# Recognizing charge and proline on a DWNN domain-containing protein

A site that sets basic side chains beside small polar residues and a proline-rich loop poses a mixed chemical problem. Charged and polar groups need partners to replace the water they lose, while proline rings offer nonpolar surface and no backbone NH. Here the site belongs to a DWNN domain-containing protein from asterids, and the binder is a helical minibinder of 89 residues.

Target sequence: MSIRFKFRSSVNFDTIEIDGGNPSISVSQLRSKILQQNNLKGVCHKDFDLVFFDHLTGQEYDDEEFRIPSGSSVIIKRVPAEPVPSPM

Starting binder, the first lead: QKELDKAILKYGDKNAEYYKRQGFSYGEAAKNILERYGISDKEIEKNKRLLRLLKRLAKRMKKRGVESKNKKENKEFEEYLKELERRLQ

Backbone model:
């Protein structure tokens, strides 16, 4: 059982497996697996956050405890962890 | 729109260190900036002018050192740009 994912600036989806044959994964669990699989943990990237969107609907997964079903396709966006400087 | 493009590019130049400090790739930084100016990914993917603006902004961010340590991420953005250029022909 797996989730397809890509960063919004990528052409192709990759896959990530859901542990123990679970039919779903929480947003927080997905975040940890993405960071680990893409070598984003323990580097200067720890100051940014990832936001996840459903590819089909465009809906943001903003609840860390929400369970994303197996077979979902997820778009990943990097967002700054610090307040962004205002335009102008 | 010409004046808006200049403001966007200037914002990128002014705030490149902010994005560099957070480890952004130049592609993600450029998209983040455009999004703050109300320009969505969907709009960029359908509009040659906006795609050219994205490319120009990303190039300036790269020149200022905004680059992911993950070289795969940088390569994938370049492939994404080429694919969008192909679609918009």
């Amino acid at each position: 059982m797996s989730i397809r994912f890509k960063f919004r600036s990528s052409v192709n989806f990759d896959t990530i497996e859901i542990d123990g044959g679970n039919p779903s994964i929480s947003v927080s669990q997905l975040r940890s697996k993405i960071l680990q699989q893409n070598n984003l943990k323990g580097v200067c990237h720890k100051d940014f956050d990832l936001v996840f969107f459903d590819h089909l609907t465009g809906q943001e997964y903003d609840d860390e405890e929400f369970r994303i079903p197996s077979g979902s396709s997820v778009i990943i966006k990097r967002v700054p962890a610090e307040p962004v400087p205002s335009p102008m | 729109q010409k004046e808006l493009d200049k403001a966007i590019l200037k914002y990128g130049d002014k705030n490149a260190e902010y994005y560099k400090r957070q480890g952004f790739s130049y592609g993600e930084a450029a998209k983040n900036i455009l999004e703050r100016y109300g320009i969505s990914d969907k709009e960029i993917e359908k509009n040659k002018r906006l795609l050219r603006l994205l490319k120009r902004l990303a190039k300036r961010m790269k020149k200022r050192g905004v680059e992911s340590k993950n070289k795969k991420e940088n390569k994938e953005f370049e492939e994404y740009l080429k694919e969008l250029e192909r679609r918009l022909q």

All structures, and all judgments of whether a change helps, harms or preserves binding, are computed rather than measured. Residues belong to the binder unless identified as the target's.

## 1. Y18K/F24A/N32W/F77D

This variant is less likely to bind than the starting design, by the model. In the lead, Y18 lies along the target's proline-rich loop and hydrogen-bonds to its backbone, F24 covers target R78, V79 and P80, and N32 meets target P80. F77 only grazes target S9. The variant has no reliable pose, so the loss of aromatic packing is only a plausible cause.

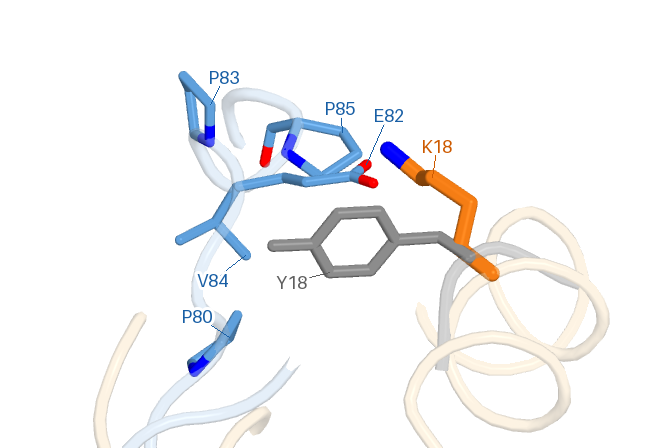
Y18K laid onto the lead's pose near target P80 and E82 to P85, with the old side chain gray, the new one orange and target residues blue. In every panel, a dashed line is a polar contact in that particular model; only those that persist from model to model count as bonds in the text.

## 2. R21Y/F24N/E35Q

These changes are computed to be strongly unfavorable. They remove the charges that pair R21 with target E82 and E35 with target R8 and K77, and replace the F24 ring with a small amide. Both salt bridges and packing probably suffer, although the new contacts cannot be established.

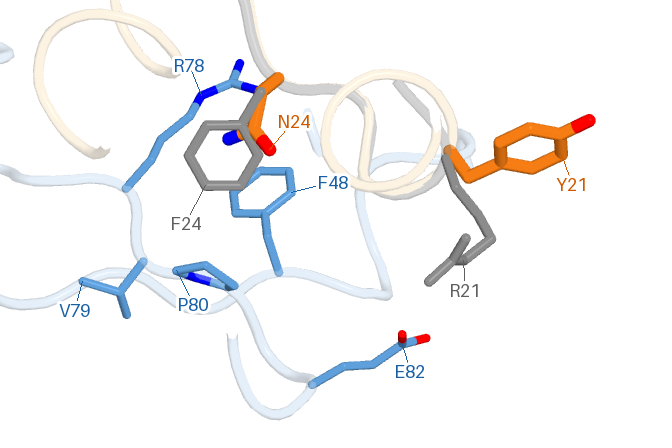
F24N and R21Y overlaid on the lead's pose, with target F48, R78, V79, P80 and E82.

## 3. N15Y/R36V/D41E/E73D

By the model, binding becomes less likely. In the lead, N15 rests on target P85 and R36 on target V84 and P87, while D41 and E73 pair with target R8 and R78, respectively. Both acids keep their charge but alter their length, and valine is much shorter than arginine. Reach may therefore matter, though the variant's placement is uncertain.

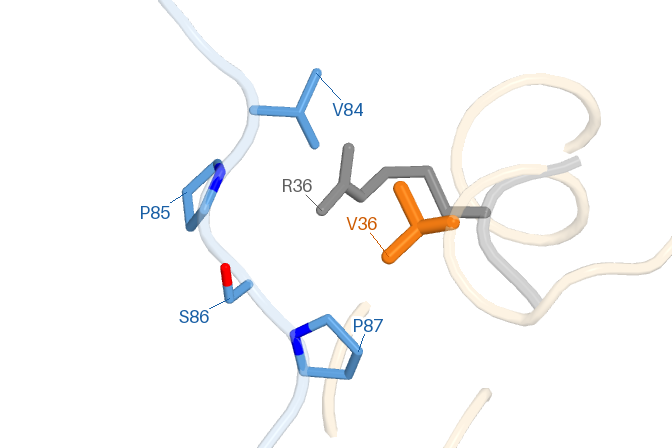
R36V beside target V84, P85, S86 and P87.

## 4. S25A/K31R/F77W

The computed effect is strongly unfavorable. K31, in helix 2, lies against target R8 and hydrogen-bonds to its backbone, whereas S25 and F77 are marginal to the interface. Bulkier arginine and tryptophan might crowd their surroundings, but no dependable pose emerges, and the old contacts do not explain so large a loss.

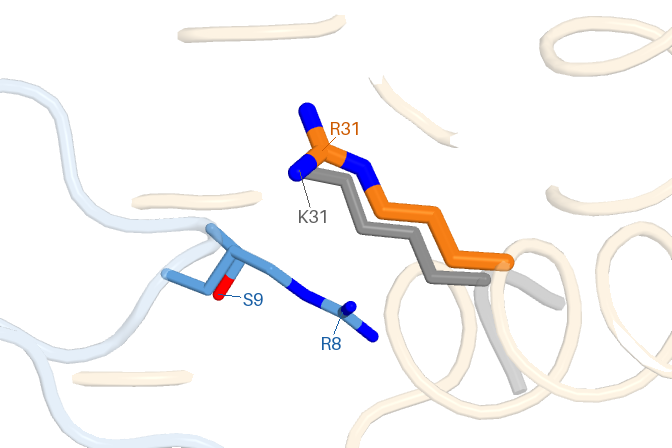
K31R beside target R8 and S9.

## 5. E35G/D41E/E73Q/E76Q

The model makes this variant far less likely to bind. It loses the charges with which E35 and E73 engage target R8, K77 and R78, lengthens D41, and neutralizes E76 beside target S10. Its geometry is unresolved, but a poorer match to the basic patch is a reasonable inference. Glycine may also loosen helix 2.

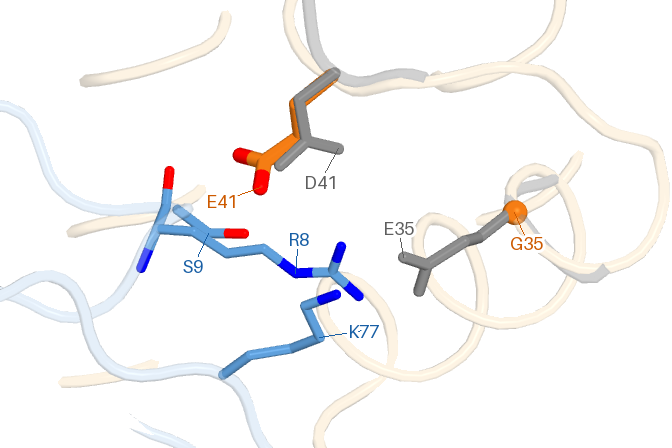
E35G and D41E laid onto the lead's pose, with target R8, S9 and K77.

## 6. Y11E

Predicted binding is essentially unchanged, and the starting design remains the current lead. Y11, in helix 1, contacts target P85 and P87 and hydrogen-bonds to the backbone of the former. Glutamate merely brushes target V84 and S86, while N15 and Y19 gain contact with target V84. Either the tyrosine contributes little or its neighbors compensate.

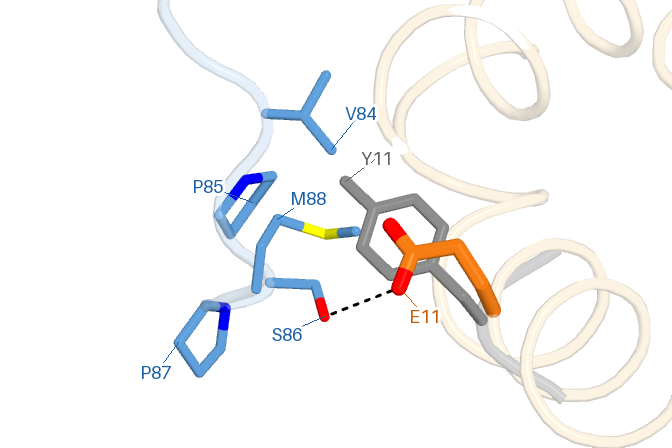
Y11E alongside target residues V84 to M88.

## 7. Y11E/S25D/E76G

This combination is computed to be unfavorable, and its contacts are uncertain. Because Y11E alone is tolerated, suspicion falls on its companions. S25D adds charge to a loop near target R78, and E76G removes a side chain that hydrogen-bonds to target S10, leaving a poor helix former in helix 5.

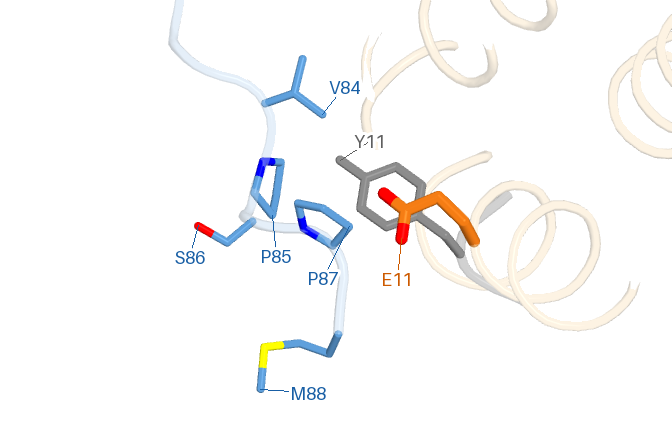
The Y11E change in this variant, with target V84 to M88.

## 8. E83K

The change is computed to be favorable, and the variant becomes the current lead. E83, in helix 5, scarcely reaches target V11, whereas lysine settles against it, plausibly through its longer hydrocarbon chain. Elsewhere, E28 gains contacts with target F7 and S9, and Y18 loses some with the proline-rich loop. The benefit may thus reflect a broader adjustment of the interface.

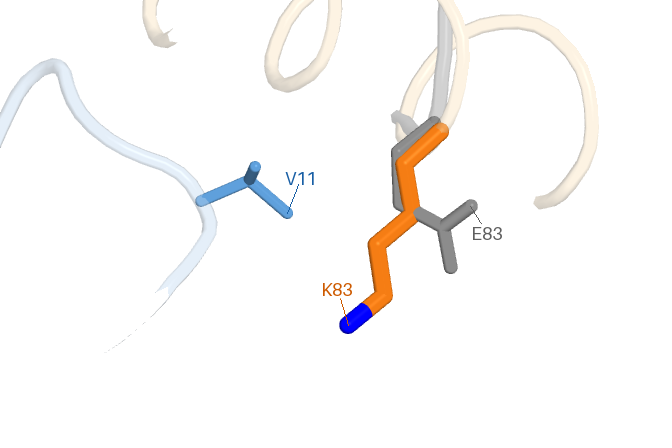
E83K beside target V11.

## 9. Y11E/Q22K/Y37F/N70K

Binding is far less likely than for the current lead, by the model. In that lead, the Q22 amide hydrogen-bonds to the backbone of target A81, N70 hydrogen-bonds to target N38, and Y11 and Y37 both touch target P87. The new lysines may substitute poorly for the amides, but without a trustworthy pose no single change can be blamed.

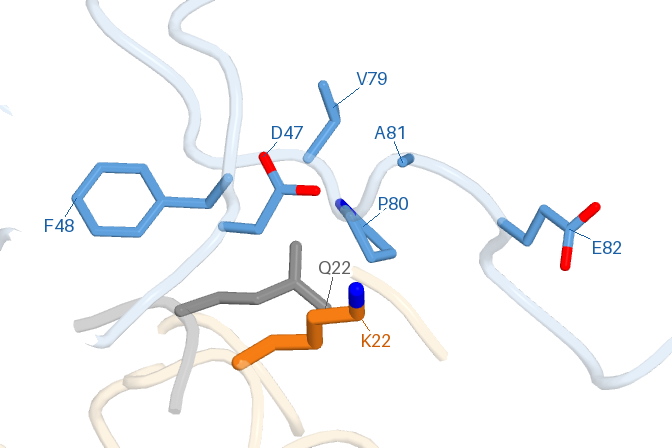
Q22K among target D47, F48 and V79 to E82.

## 10. Q22L/K31F/D41Q/E79K

This variant is more likely to bind, by the model, and all four changes pass into the current lead. At the end of helix 1, L22 gives up the hydrogen bond to target A81 but keeps contact with target P80 and reaches target D47. F31 lies against target R8 and S9 as lysine did, without its hydrogen bond. Q41 exchanges a salt bridge with target R8 for packing and a hydrogen bond to that residue's backbone. K79 largely withdraws from target V11.

One reading is that leucine suits the proline ring, while phenylalanine removes a positive charge beside the arginine and glutamine takes over the backbone bond. None of these effects is isolated.

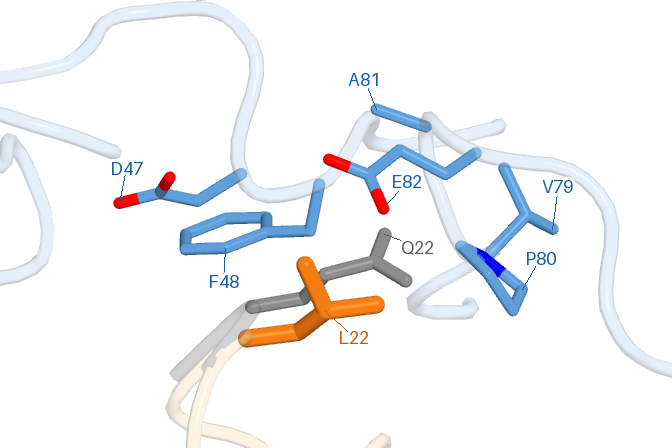
Q22L among target D47, F48 and V79 to E82.

## 11. K69E

The computed effect is about neutral, and the change is not kept. This loop position moves from a glancing contact with target N39 to packing against target V43. L22 gains contact with target E82, but hydrogen bonds from G23 and S68 to target R78, and from E28 to the backbone of target S9, disappear. Gains and losses may cancel.

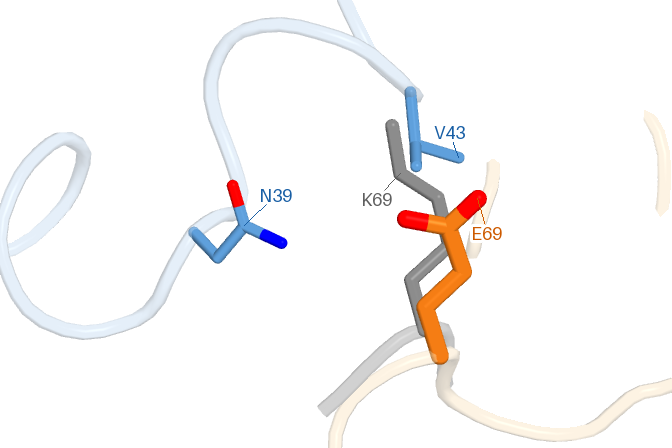
K69E with target N39 and V43.

## 12. E28Q/F31Y/N32F/E73R

Together these changes are computed to be highly unfavorable. E28Q removes the charge paired with target R8, and E73R puts a cation where an acid paired with target R78. F31Y adds a hydroxyl near target R8, and N32F adds bulk at target P80. Charge mismatch is a likely contributor, although the variant cannot be placed reliably.

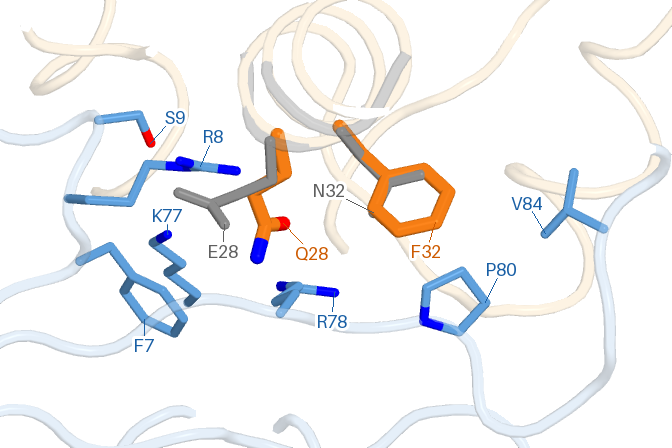
E28Q and N32F overlaid on the lead's pose, with target F7 to S9, K77, R78, P80 and V84.

## 13. G23L/F24L/F31L/E76D

By the model, this variant is much less likely to bind. In the lead, the G23 backbone hydrogen-bonds to target R78, F24 and F31 supply aromatic surface, and E76 hydrogen-bonds to target V11 and N12. Leucine may distort the glycine-containing loop and imitate flat rings poorly, while aspartate may fall short of the glutamate's partners. No settled pose is available to test these ideas.

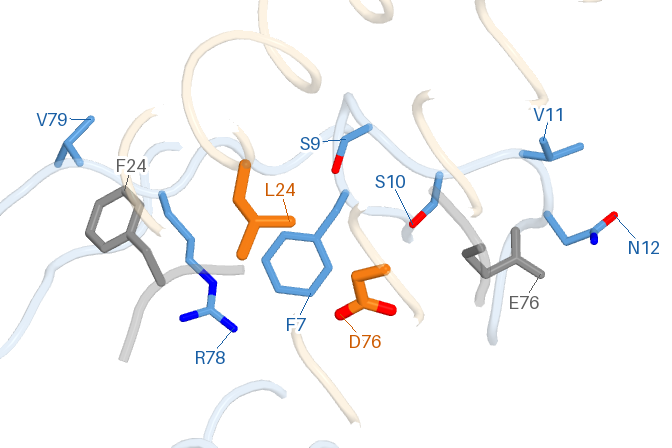
E76D and F24L laid onto the lead's pose, with target F7, S9 to N12, R78 and V79.

## 14. K59R

The variant is about as likely to bind as the current lead, by the model, and is set aside. Neither side chain at this helix 4 position makes lasting contact with the target, which probably explains the tolerance. R36 loses a hydrogen bond to the backbone of target P85 at no evident cost.

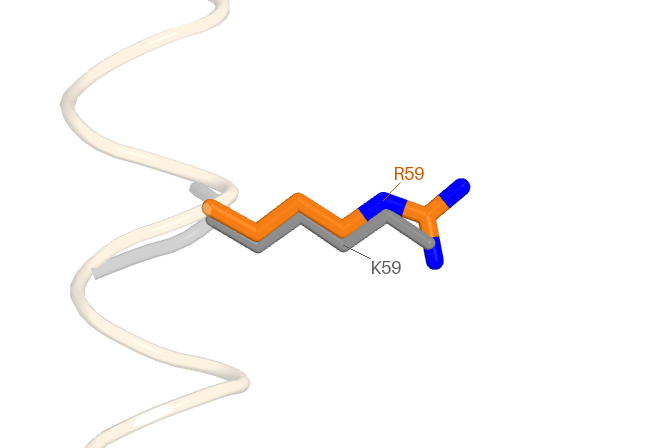
K59R, with no target residue close enough to be drawn.

## 15. E28L/K79R/Y80F/K83P

The model finds this set strongly unfavorable and leaves its pose uncertain. Leucine cannot reproduce the salt bridge from E28 to target R8 or its hydrogen bonds to target S9 and R78. The other changes lie along helix 5, facing target S9 to N12, where proline could disrupt the helix itself. Either defect might account for the loss.

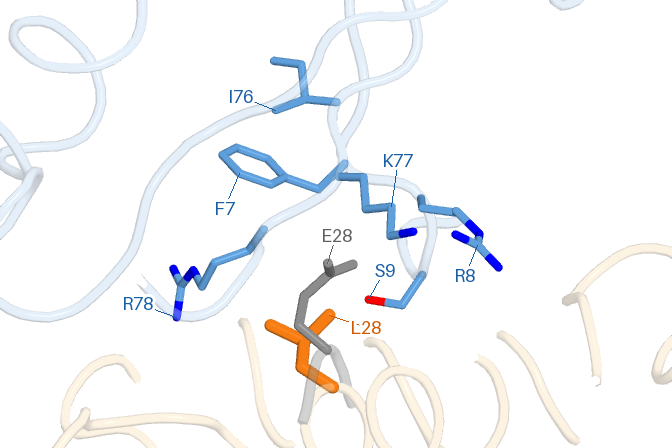
E28L with target F7 to S9 and I76 to R78.

## 16. Q1N/Y18M/K83E

These changes are computed to be favorable and give a new lead. Position 1 has no steady target contact before or after. M18 keeps the tyrosine's contact with target V84 but gives up target P80 and the hydrogen bonds to the backbone of target E82 and P83. Position 83 returns to glutamate and still lies against target V11, so that contact does not require lysine. The contacts do not explain the gain.

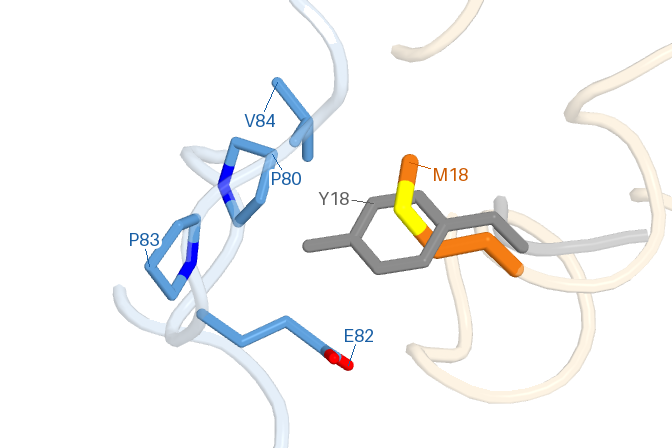
Y18M beside target P80, E82, P83 and V84.

## What the target asks of a binder

Variant 16 is the best design overall and is far more likely to bind than the start, by the model. It carries Q1N/Y18M/Q22L/K31F/D41Q/E79K.

Final binder: NKELDKAILKYGDKNAEMYKRLGFSYGEAAFNILERYGISQKEIEKNKRLLRLLKRLAKRMKKRGVESKNKKENKEFEKYLKELERRLQ

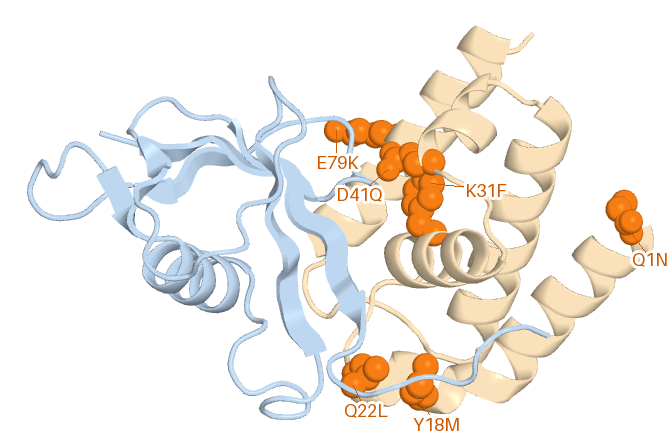
The final complex, with the target pale blue, the binder pale orange and side chains that differ from the start as orange spheres.

The predictions favor glutamates facing the target's basic patch: E28 at target R8, E35 at target R8 and K77, and E73 at target R78. E76 supplies hydrogen bonds to target V11 and N12, while R21 and K72 pair with target E82 and D14, respectively.

They also favor nonpolar surface among these charges. F24, next to the backbone bond from G23, covers target F48 and R78 to P80. L22 meets target P80, M18 meets target V84, and F31 lies on target R8 and S9, with the neutral Q41 amide bonding to the target backbone nearby. Positions 11, 59 and 69 each tolerate the one replacement tested.

The designs disfavored by the model include those that neutralize or reverse the interface glutamates at 28, 35, 73 and 76, remove the F24 ring, or put glycine or proline into the contacting helices. Because most changes come in groups, these preferences are firmer as a pattern than at any single position.